# Reshaping a nanobody against a YCII-related protein

The target was a YCII-related domain-containing protein from Pseudomonadota: MWRHDVKTVVILTLKTGASGEALARLSAQETEAVWQGFATGCVRAAYGLLEGAGAVLELETATAEEAARYVDSLPYVAQGLLDVRRCALKPFSGFAMLTK

The binder started as this nanobody: DVQLVESGGGLVQPGGSLRLSCAASGFIDSITIMGWFRQAPGKEREFIGAILLIMNATFYAVSVKGRFTISRDNSKNTLYLQMNSLRPEDTAVYYCAAQLFSGGALAEDFDYWGQGTLVTVSS

Predicted complex (target, then binder):
């Protein structure tokens, strides 16, 4: 059985010079957008960075374009406050070499 | 409910440094922003700086940028204010404050307040 969904890891980091006041004002809207992503099944996990200002999302979507649209719609991203790195993923194929 | 208790205030000479602590207790899981304000005699409370917890992002008033640093010890639920290069005009009662719901950087946006700790910068 195989899946068509694309797994994407999204790394979001605070842009140099981003307004902390803008982050504070939009915090509720950003949290709501991430929560709605969980509710629709698009967002599978969300994390804050342990060091530095930023977050990581794990997404599952039908296409990479769908993941990009979701990320671009996030209030922080839409207001230009974050740098975005998206990594579409494939299964780790190295486990196939583990023969007995 | 949330309780905030400041400590670390005192007398320090100009050019000196001081670290304030704010211990948070109670229902702290819902706090989204923690910050520092100060109030000099006869003046309104002045925003110093804050941390937005979910992004680990700090921001500061122009008057203290480069001299003051906010940090947090997640294991102790404690917010710190490191104050360097202190000046007589930094003399004030310093308050720790917290927001339950994010709304900005004005004093009216903060839901919980500590009792304050006095910092005096004098020769």
């Amino acid at each position: 059985m195989w899946r068509h969904d694309v797994k994407t890891v999204v790394i979001l980091t605070l842009k140099t010079g981003a307004s902390g006041e803008a982050l504070a004002r939009l915090s509720a809207q950003e949290t709501e957008a991430v929560w709605q992503g969980f509710a629709t099944g698009c967002v599978r996990a969300a994390y804050g960075l342990l060091e530095g200002a930023g977050a990581v999302l794990e997404l599952e979507t039908a296409t990479a374009e769908e993941a990009a649209r979701y990320v671009d719609s996030l209030p922080y991203v839409a207001q230009g406050l974050l740098d975005v790195r998206r990594c579409a993923l494939k299964p780790f194929s190295g486990f196939a070499m583990l023969t007995k | 409910d949330v309780q905030l208790v400041e400590s670390g205030g005192g007398l320090v000479q100009p050019g000196g440094s001081l670290r304030l602590s704010c211990a948070a207790s109670g229902f702290i899981d819902s706090i989204t922003i923690m910050g520092w304000f100060r109030q000099a005699p006869g003046k309104e409370r002045e925003f110093i700086g804050a941390i937005l917890l979910i992004m680990n992002a700090t921001f500061y008033a122009v008057s203290v940028k480069g001299r003051f640093t906010i940090s947090r010890d997640n294991s102790k639920n404690t917010l710190y204010l490191q104050m360097n290069s202190l000046r007589p005009e930094d003399t004030a009662v310093y308050y720790c404050a917290a927001q339950l719901f994010s709304g900005g950087a004005l004093a009216e946006d903060f839901d919980y307040w500590g009792q304050g700790t006095l910092v005096t910068v004098s020769s």

The site combined a helical stretch of the target, Gly20 to Ala28, with a loop, Leu49 to Ala53, and its flanking strands. Target Leu14, Tyr76 and Leu82 added hydrophobic surface. The nanobody faced this site with its binding loops, the CDRs. Numbering is sequential along each chain and follows no antibody scheme.

Every structure and every shift in binding came from calculation, not experiment. Each mutant was made from, and compared with, the best design so far, which we'll call the parent.

## CDR2 and its neighbours

We begin with Asn56→Pro + Ser102→Asn. In CDR2, Asn56 had hydrogen-bonded to the backbone of target Gly52, while Ser102 in CDR3 had lain against target Ser27 and hydrogen-bonded to it. The pair was predicted to impair binding. No reliable pose emerged. Proline cannot donate a hydrogen bond, which may have mattered, but either replacement could have been responsible.

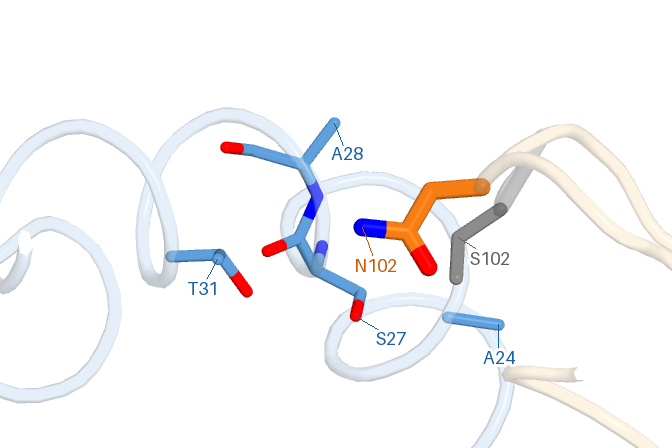
Ser102→Asn is overlaid on the parent's pose, with the old side chain gray, the new one orange, and target Ala24, Ser27, Ala28 and Thr31 blue. The close-ups each come from a single predicted structure, whose polar contacts are dashed; only those that persist from model to model count as bonds in the text.

Next came Phe59→Pro + Gly104→Leu. The Phe59 ring had covered target Gly20, Glu21 and Ala24, whereas Gly104 had only grazed that alanine. Computed binding went down, and the nanobody could not be placed with confidence. Losing a flat ring from the helix was one plausible cause, and crowding by the leucine another.

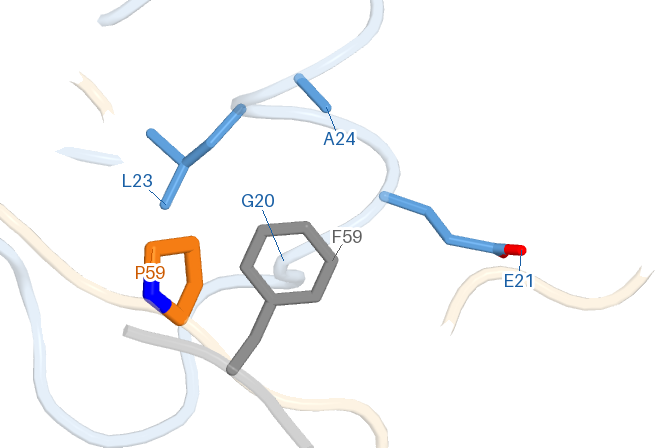
Phe59→Pro is shown beside target Gly20, Glu21, Leu23 and Ala24.

Ala57→Val changed a CDR2 residue that had just reached target Leu14, Leu23 and Ala53. This was predicted to improve binding, and the mutant became the parent. Valine rested against target Leu14 and Gly20. Nearby, binder Met55 gained contact with target Leu23, and Asn56 added a hydrogen bond to the backbone of target Leu49. The extra methyl groups probably filled a hydrophobic gap and settled the loop.

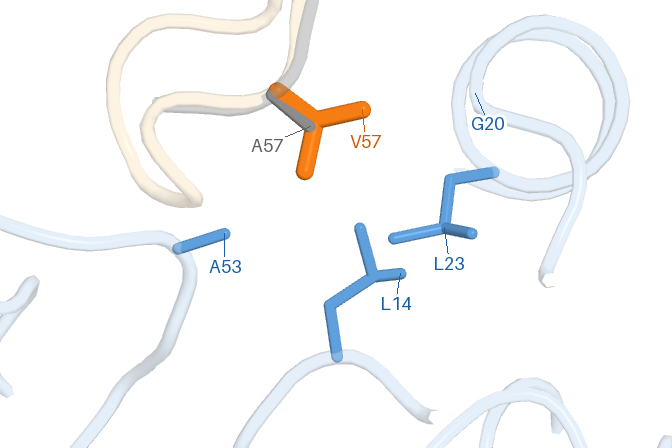
Ala57→Val is shown among target Leu14, Gly20, Leu23 and Ala53.

In Ile28→Thr + Thr58→Pro, the CDR1 isoleucine had made no lasting target contact, and the CDR2 threonine had brushed target Gly20. The calculation disfavored this mutant. Contacts at both positions stayed as they were, so they offered no explanation, though proline may have strained the CDR2 backbone.

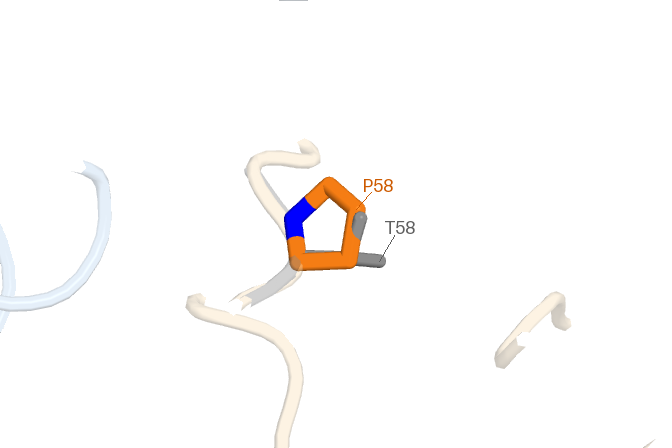
Thr58→Pro is shown with no target residue close enough to draw.

Ile54→Leu + Phe59→Leu altered two CDR2 positions. Ile54 had leaned on target Gly48, and Phe59 on target Gly20, Glu21 and Ala24. Together they were expected to reduce affinity sharply. There was no dependable pose to inspect. Leucine may cover the helix less well than a ring, although neither replacement was tested alone.

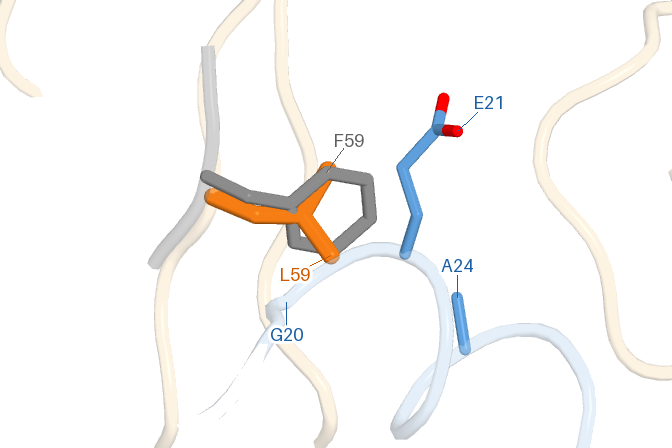
Phe59→Leu is shown facing target Gly20, Glu21 and Ala24.

Now consider Ile54→His + Ala105→Ile. Ile54 had touched target Gly48, while Ala105 in CDR3 had no regular partner. Computed binding went up, and both replacements were carried forward. Ile105 lay against target Glu21, and His54 only skimmed target Gly48 and Gly54. Binder Val57 lost target Gly20, and Ser102 let go of target Ser27. The new CDR3 packing may have outweighed those losses, but the credit could not be divided.

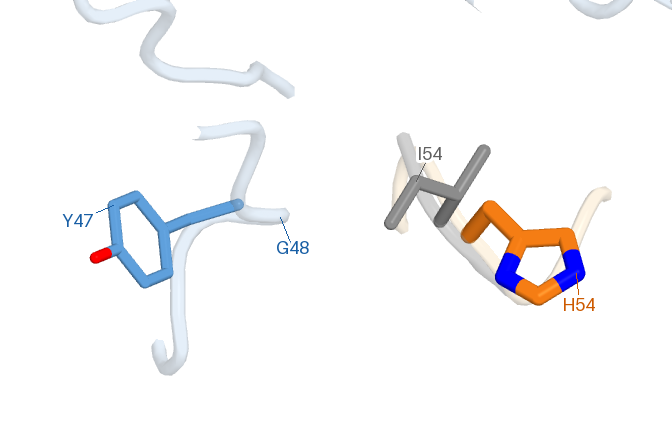
Ile54→His is shown near target Tyr47 and Gly48.

Asn56→Asp put a carboxylate in place of the amide that had bonded to the backbone of target Leu49 and Gly52. It was predicted to be very harmful. Aspartate held no stable contact. Although Val57 gained target Leu23, Met55 lost both its backbone hydrogen bond with target Gly54 and its contact with target Leu82. The likely reason was that backbone carbonyls need a hydrogen-bond donor, which asparagine supplies and aspartate lacks.

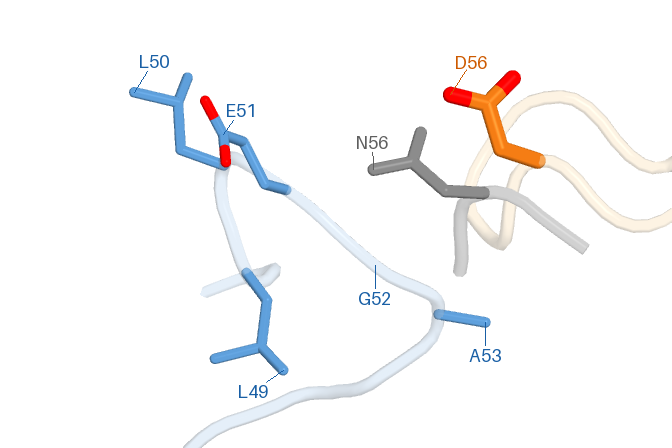
Asn56→Asp is shown against the target loop from Leu49 to Ala53.

## The CDR1 edge

Thr32→Gly removed a side chain with no consistent target contact. Predicted binding stayed about level, and the parent was kept. Glycine found no partner either. Binder Ile33 lost target Ala24, and Gly103 lost a backbone hydrogen bond with target Arg25, suggesting that neither contact was essential.

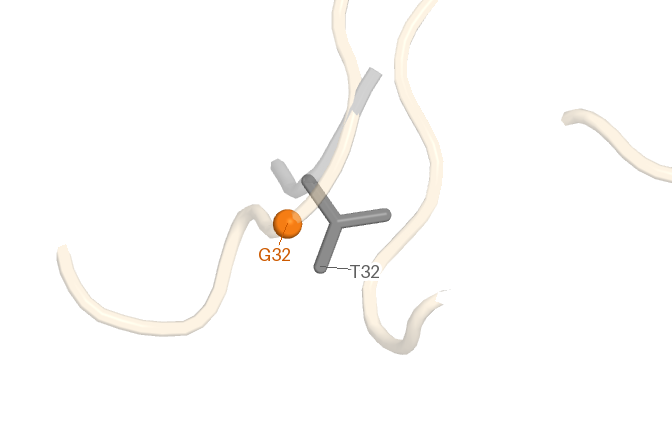
Thr32→Gly is shown with no target residue within drawing range.

Next door, Ile33→Leu reshaped a side chain that had rested on target Ala24. The replacement was predicted to be harmless, but brought no gain and was not kept. Leucine reached the same alanine, while the Gly103 bond again disappeared. Either hydrophobic shape apparently served here.

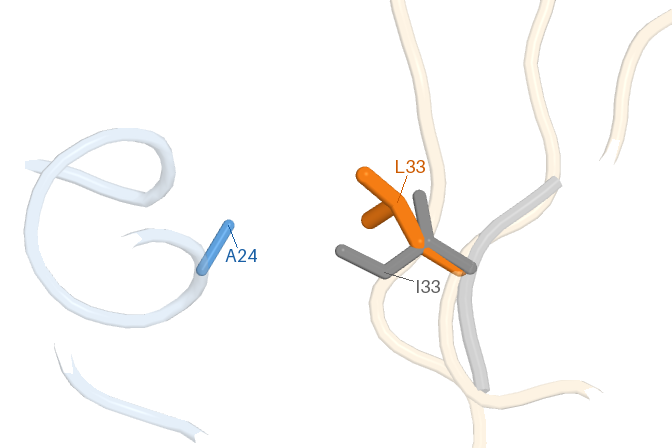
Ile33→Leu is shown beside target Ala24.

## The target helix and hydrophobic patch

Gly103→Tyr added a ring in CDR3, where the glycine backbone had bonded to that of target Arg25. Computed binding fell steeply, and no trustworthy pose was found. Since that bond had been lost before at little cost, the trouble was more likely bulk, or a backbone shape that glycine adopts most easily.

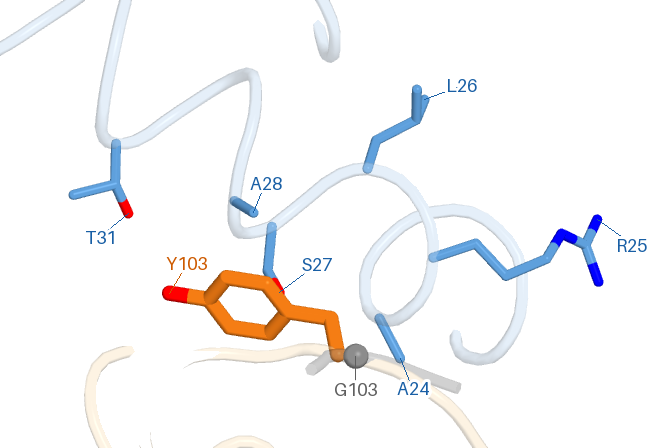
Gly103→Tyr is overlaid on the parent's pose near target Ala24 to Ala28 and Thr31.

Val57→Glu replaced the side chain sitting against target Leu14. The calculation strongly disfavored it and left the binding geometry uncertain. Burying a charge in hydrophobic surroundings was probably costly, which would also fit valine's advantage over alanine.

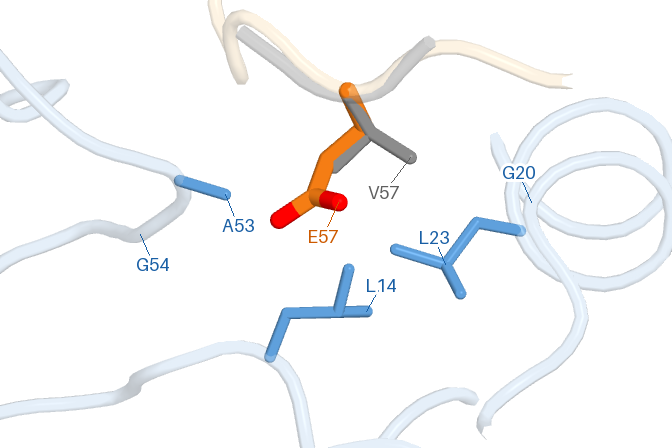
Val57→Glu is overlaid on the parent's pose among target Leu14, Gly20, Leu23, Ala53 and Gly54.

Phe59→Tyr + Gly103→Arg changed both the ring over target Gly20, Glu21 and Ala24 and the glycine bonded to target Arg25. This mutant was expected to reduce affinity greatly. Tyrosine preserved the ring's contacts, but arginine made no lasting ones, and Ile33 slipped off target Ala24. Given the earlier Gly103→Tyr result, losing glycine was the likelier cause, though Tyr59 was not cleared.

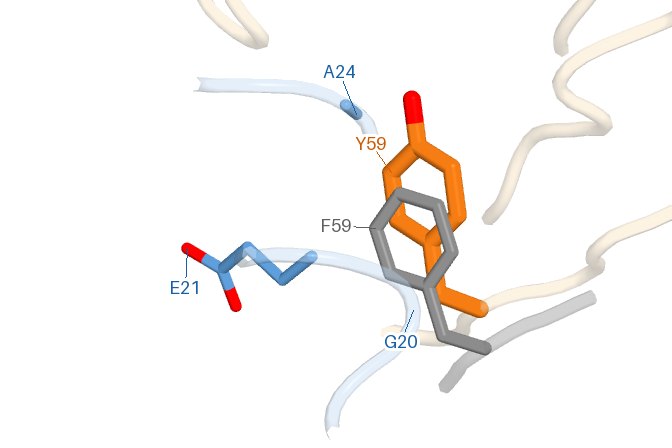
Phe59→Tyr is shown with target Gly20, Glu21 and Ala24.

Then came Met55→Val + Gly103→Tyr. Met55 had contacted target Leu23, Gly54, Tyr76 and Leu82 and formed a backbone hydrogen bond with that glycine, while Gly103 had bonded to target Arg25. The pair was predicted to impair binding severely, with no convincing pose. Because Gly103→Tyr alone had done likewise, this said little about valine.

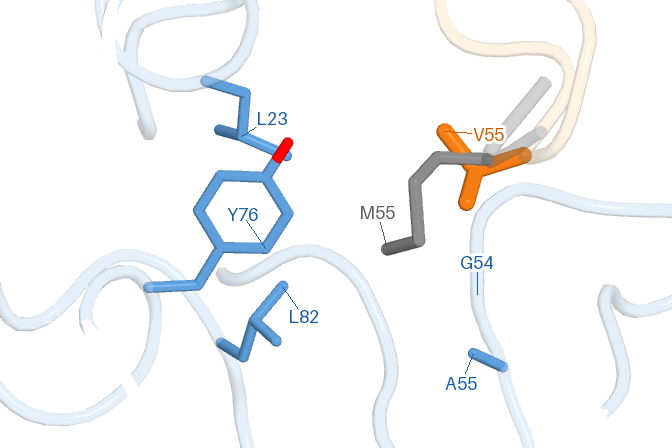
Met55→Val is overlaid on the parent's pose among target Leu23, Gly54, Ala55, Tyr76 and Leu82.

## The target loop and the helix's charged side chains

Asn56→Tyr revisited the amide bonded to the backbone of target Leu49 and Gly52. Computed binding dropped a long way. Tyrosine made only glancing contact with those residues. Met55 gained target Ala53 and Val57 gained target Leu23, but Met55 lost its backbone bond along with target Tyr76 and Leu82. The ring was probably too large to put a donor where the amide had been.

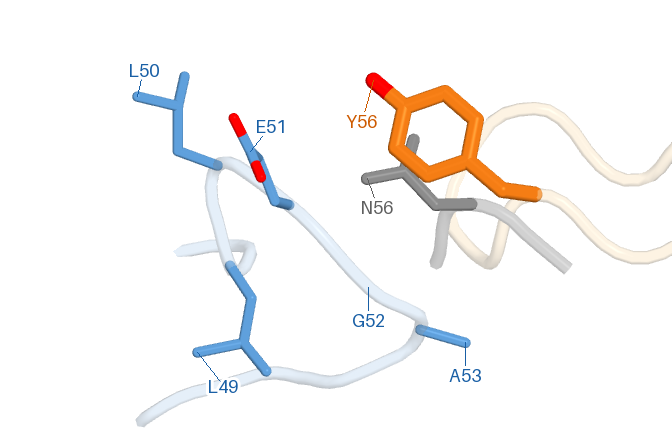
Asn56→Tyr is shown alongside target Leu49 to Ala53.

Leu106→Glu introduced a charge at a CDR3 position that had no persistent target contact. It was expected to enhance affinity, and this mutant became the parent. Glu106 formed a salt bridge with target Arg25, so the gain plausibly came from pairing opposite charges.

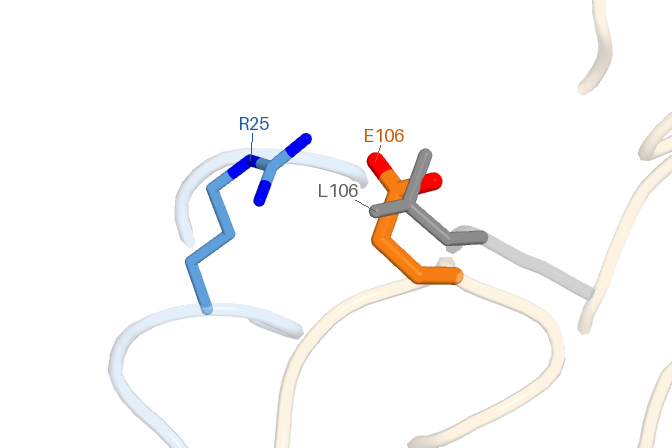
Leu106→Glu is shown with target Arg25.

Ile105→Gln put a polar side chain where isoleucine had pressed against target Glu21. The replacement was predicted to be harmful. Glutamine scarcely reached that glutamate. The Glu106 salt bridge disappeared, as did Ile33's contact with target Ala24 and a hydrogen bond that the parent's His54 had made to target Tyr76. In exchange, Met55 reached target Leu23, Val57 reached target Gly20, and binder Asn74 bonded to the backbone of target Leu50. Isoleucine's packing may have helped hold its neighbour in position.

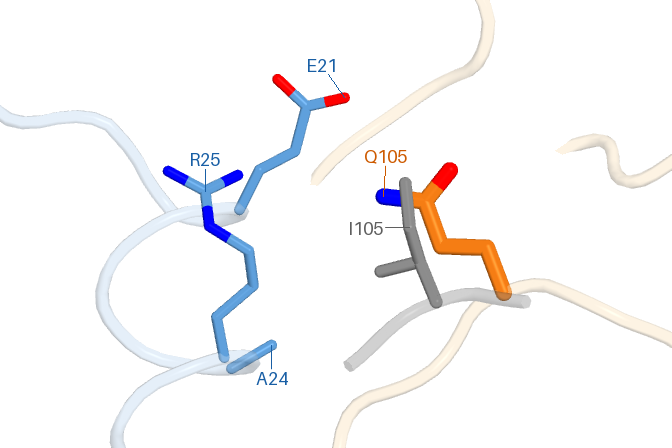
Ile105→Gln is shown near target Glu21, Ala24 and Arg25.

Asn56→Ile exchanged an amide that by then bonded to the backbone of target Leu49, Leu50 and Gly52. The calculation heavily disfavored it. Isoleucine merely brushed target Ala53. Val57 gained target Leu23, but Met55 lost its backbone bond and target Leu82, and the Glu106 salt bridge broke. As with the other replacements here, losing a compact donor seemed to unseat CDR2.

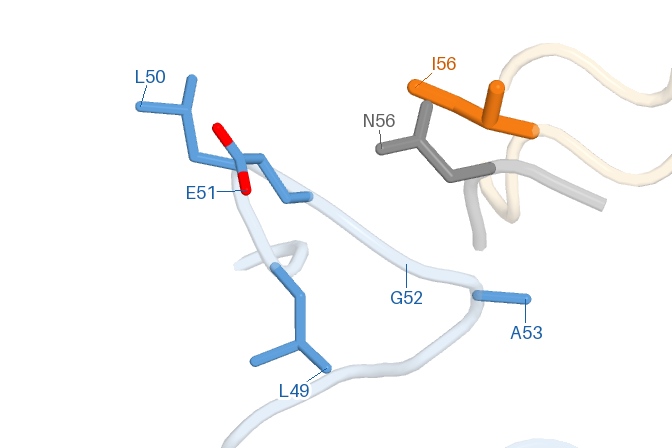
Asn56→Ile is shown next to target Leu49 to Ala53.

## The whole interface

The best design carried Ile54→His + Ala57→Val + Ala105→Ile + Leu106→Glu: DVQLVESGGGLVQPGGSLRLSCAASGFIDSITIMGWFRQAPGKEREFIGAILLHMNVTFYAVSVKGRFTISRDNSKNTLYLQMNSLRPEDTAVYYCAAQLFSGGIEAEDFDYWGQGTLVTVSS

It was predicted to bind far better than the start, with moderate confidence in the modelled interface.

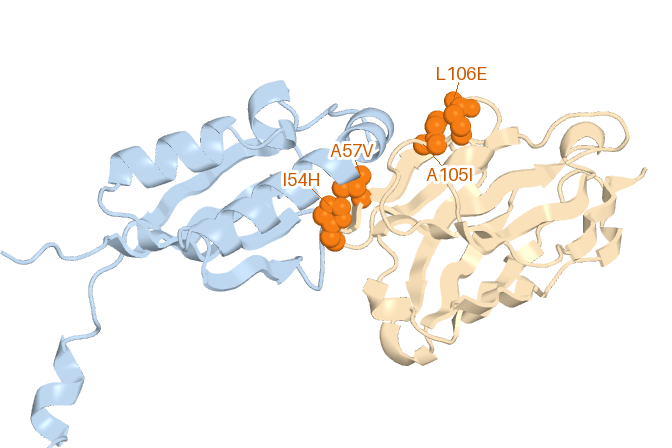
The final complex is shown with the target pale blue, the binder pale orange, and side chains that differ from the start as orange spheres.

So what did this target want? In CDR2, the predictions favored asparagine at 56 to hydrogen-bond to the target loop's backbone, and a compact hydrophobic residue at 57 against target Leu14. The best design also had Met55 across target Tyr76 and Leu82, His54 bonded to that tyrosine, and Phe59 on the helix, though none of these positions was varied alone. In CDR3, the predictions favored glycine at 103, hydrophobic packing at 105 against target Glu21, and an acid at 106 facing target Arg25.

CDR1 positions 32 and 33 tolerated the replacements tried. The calculations argued against replacing Asn56, placing an acid at 57 or adding bulk at 103, and, less conclusively, against proline in CDR2.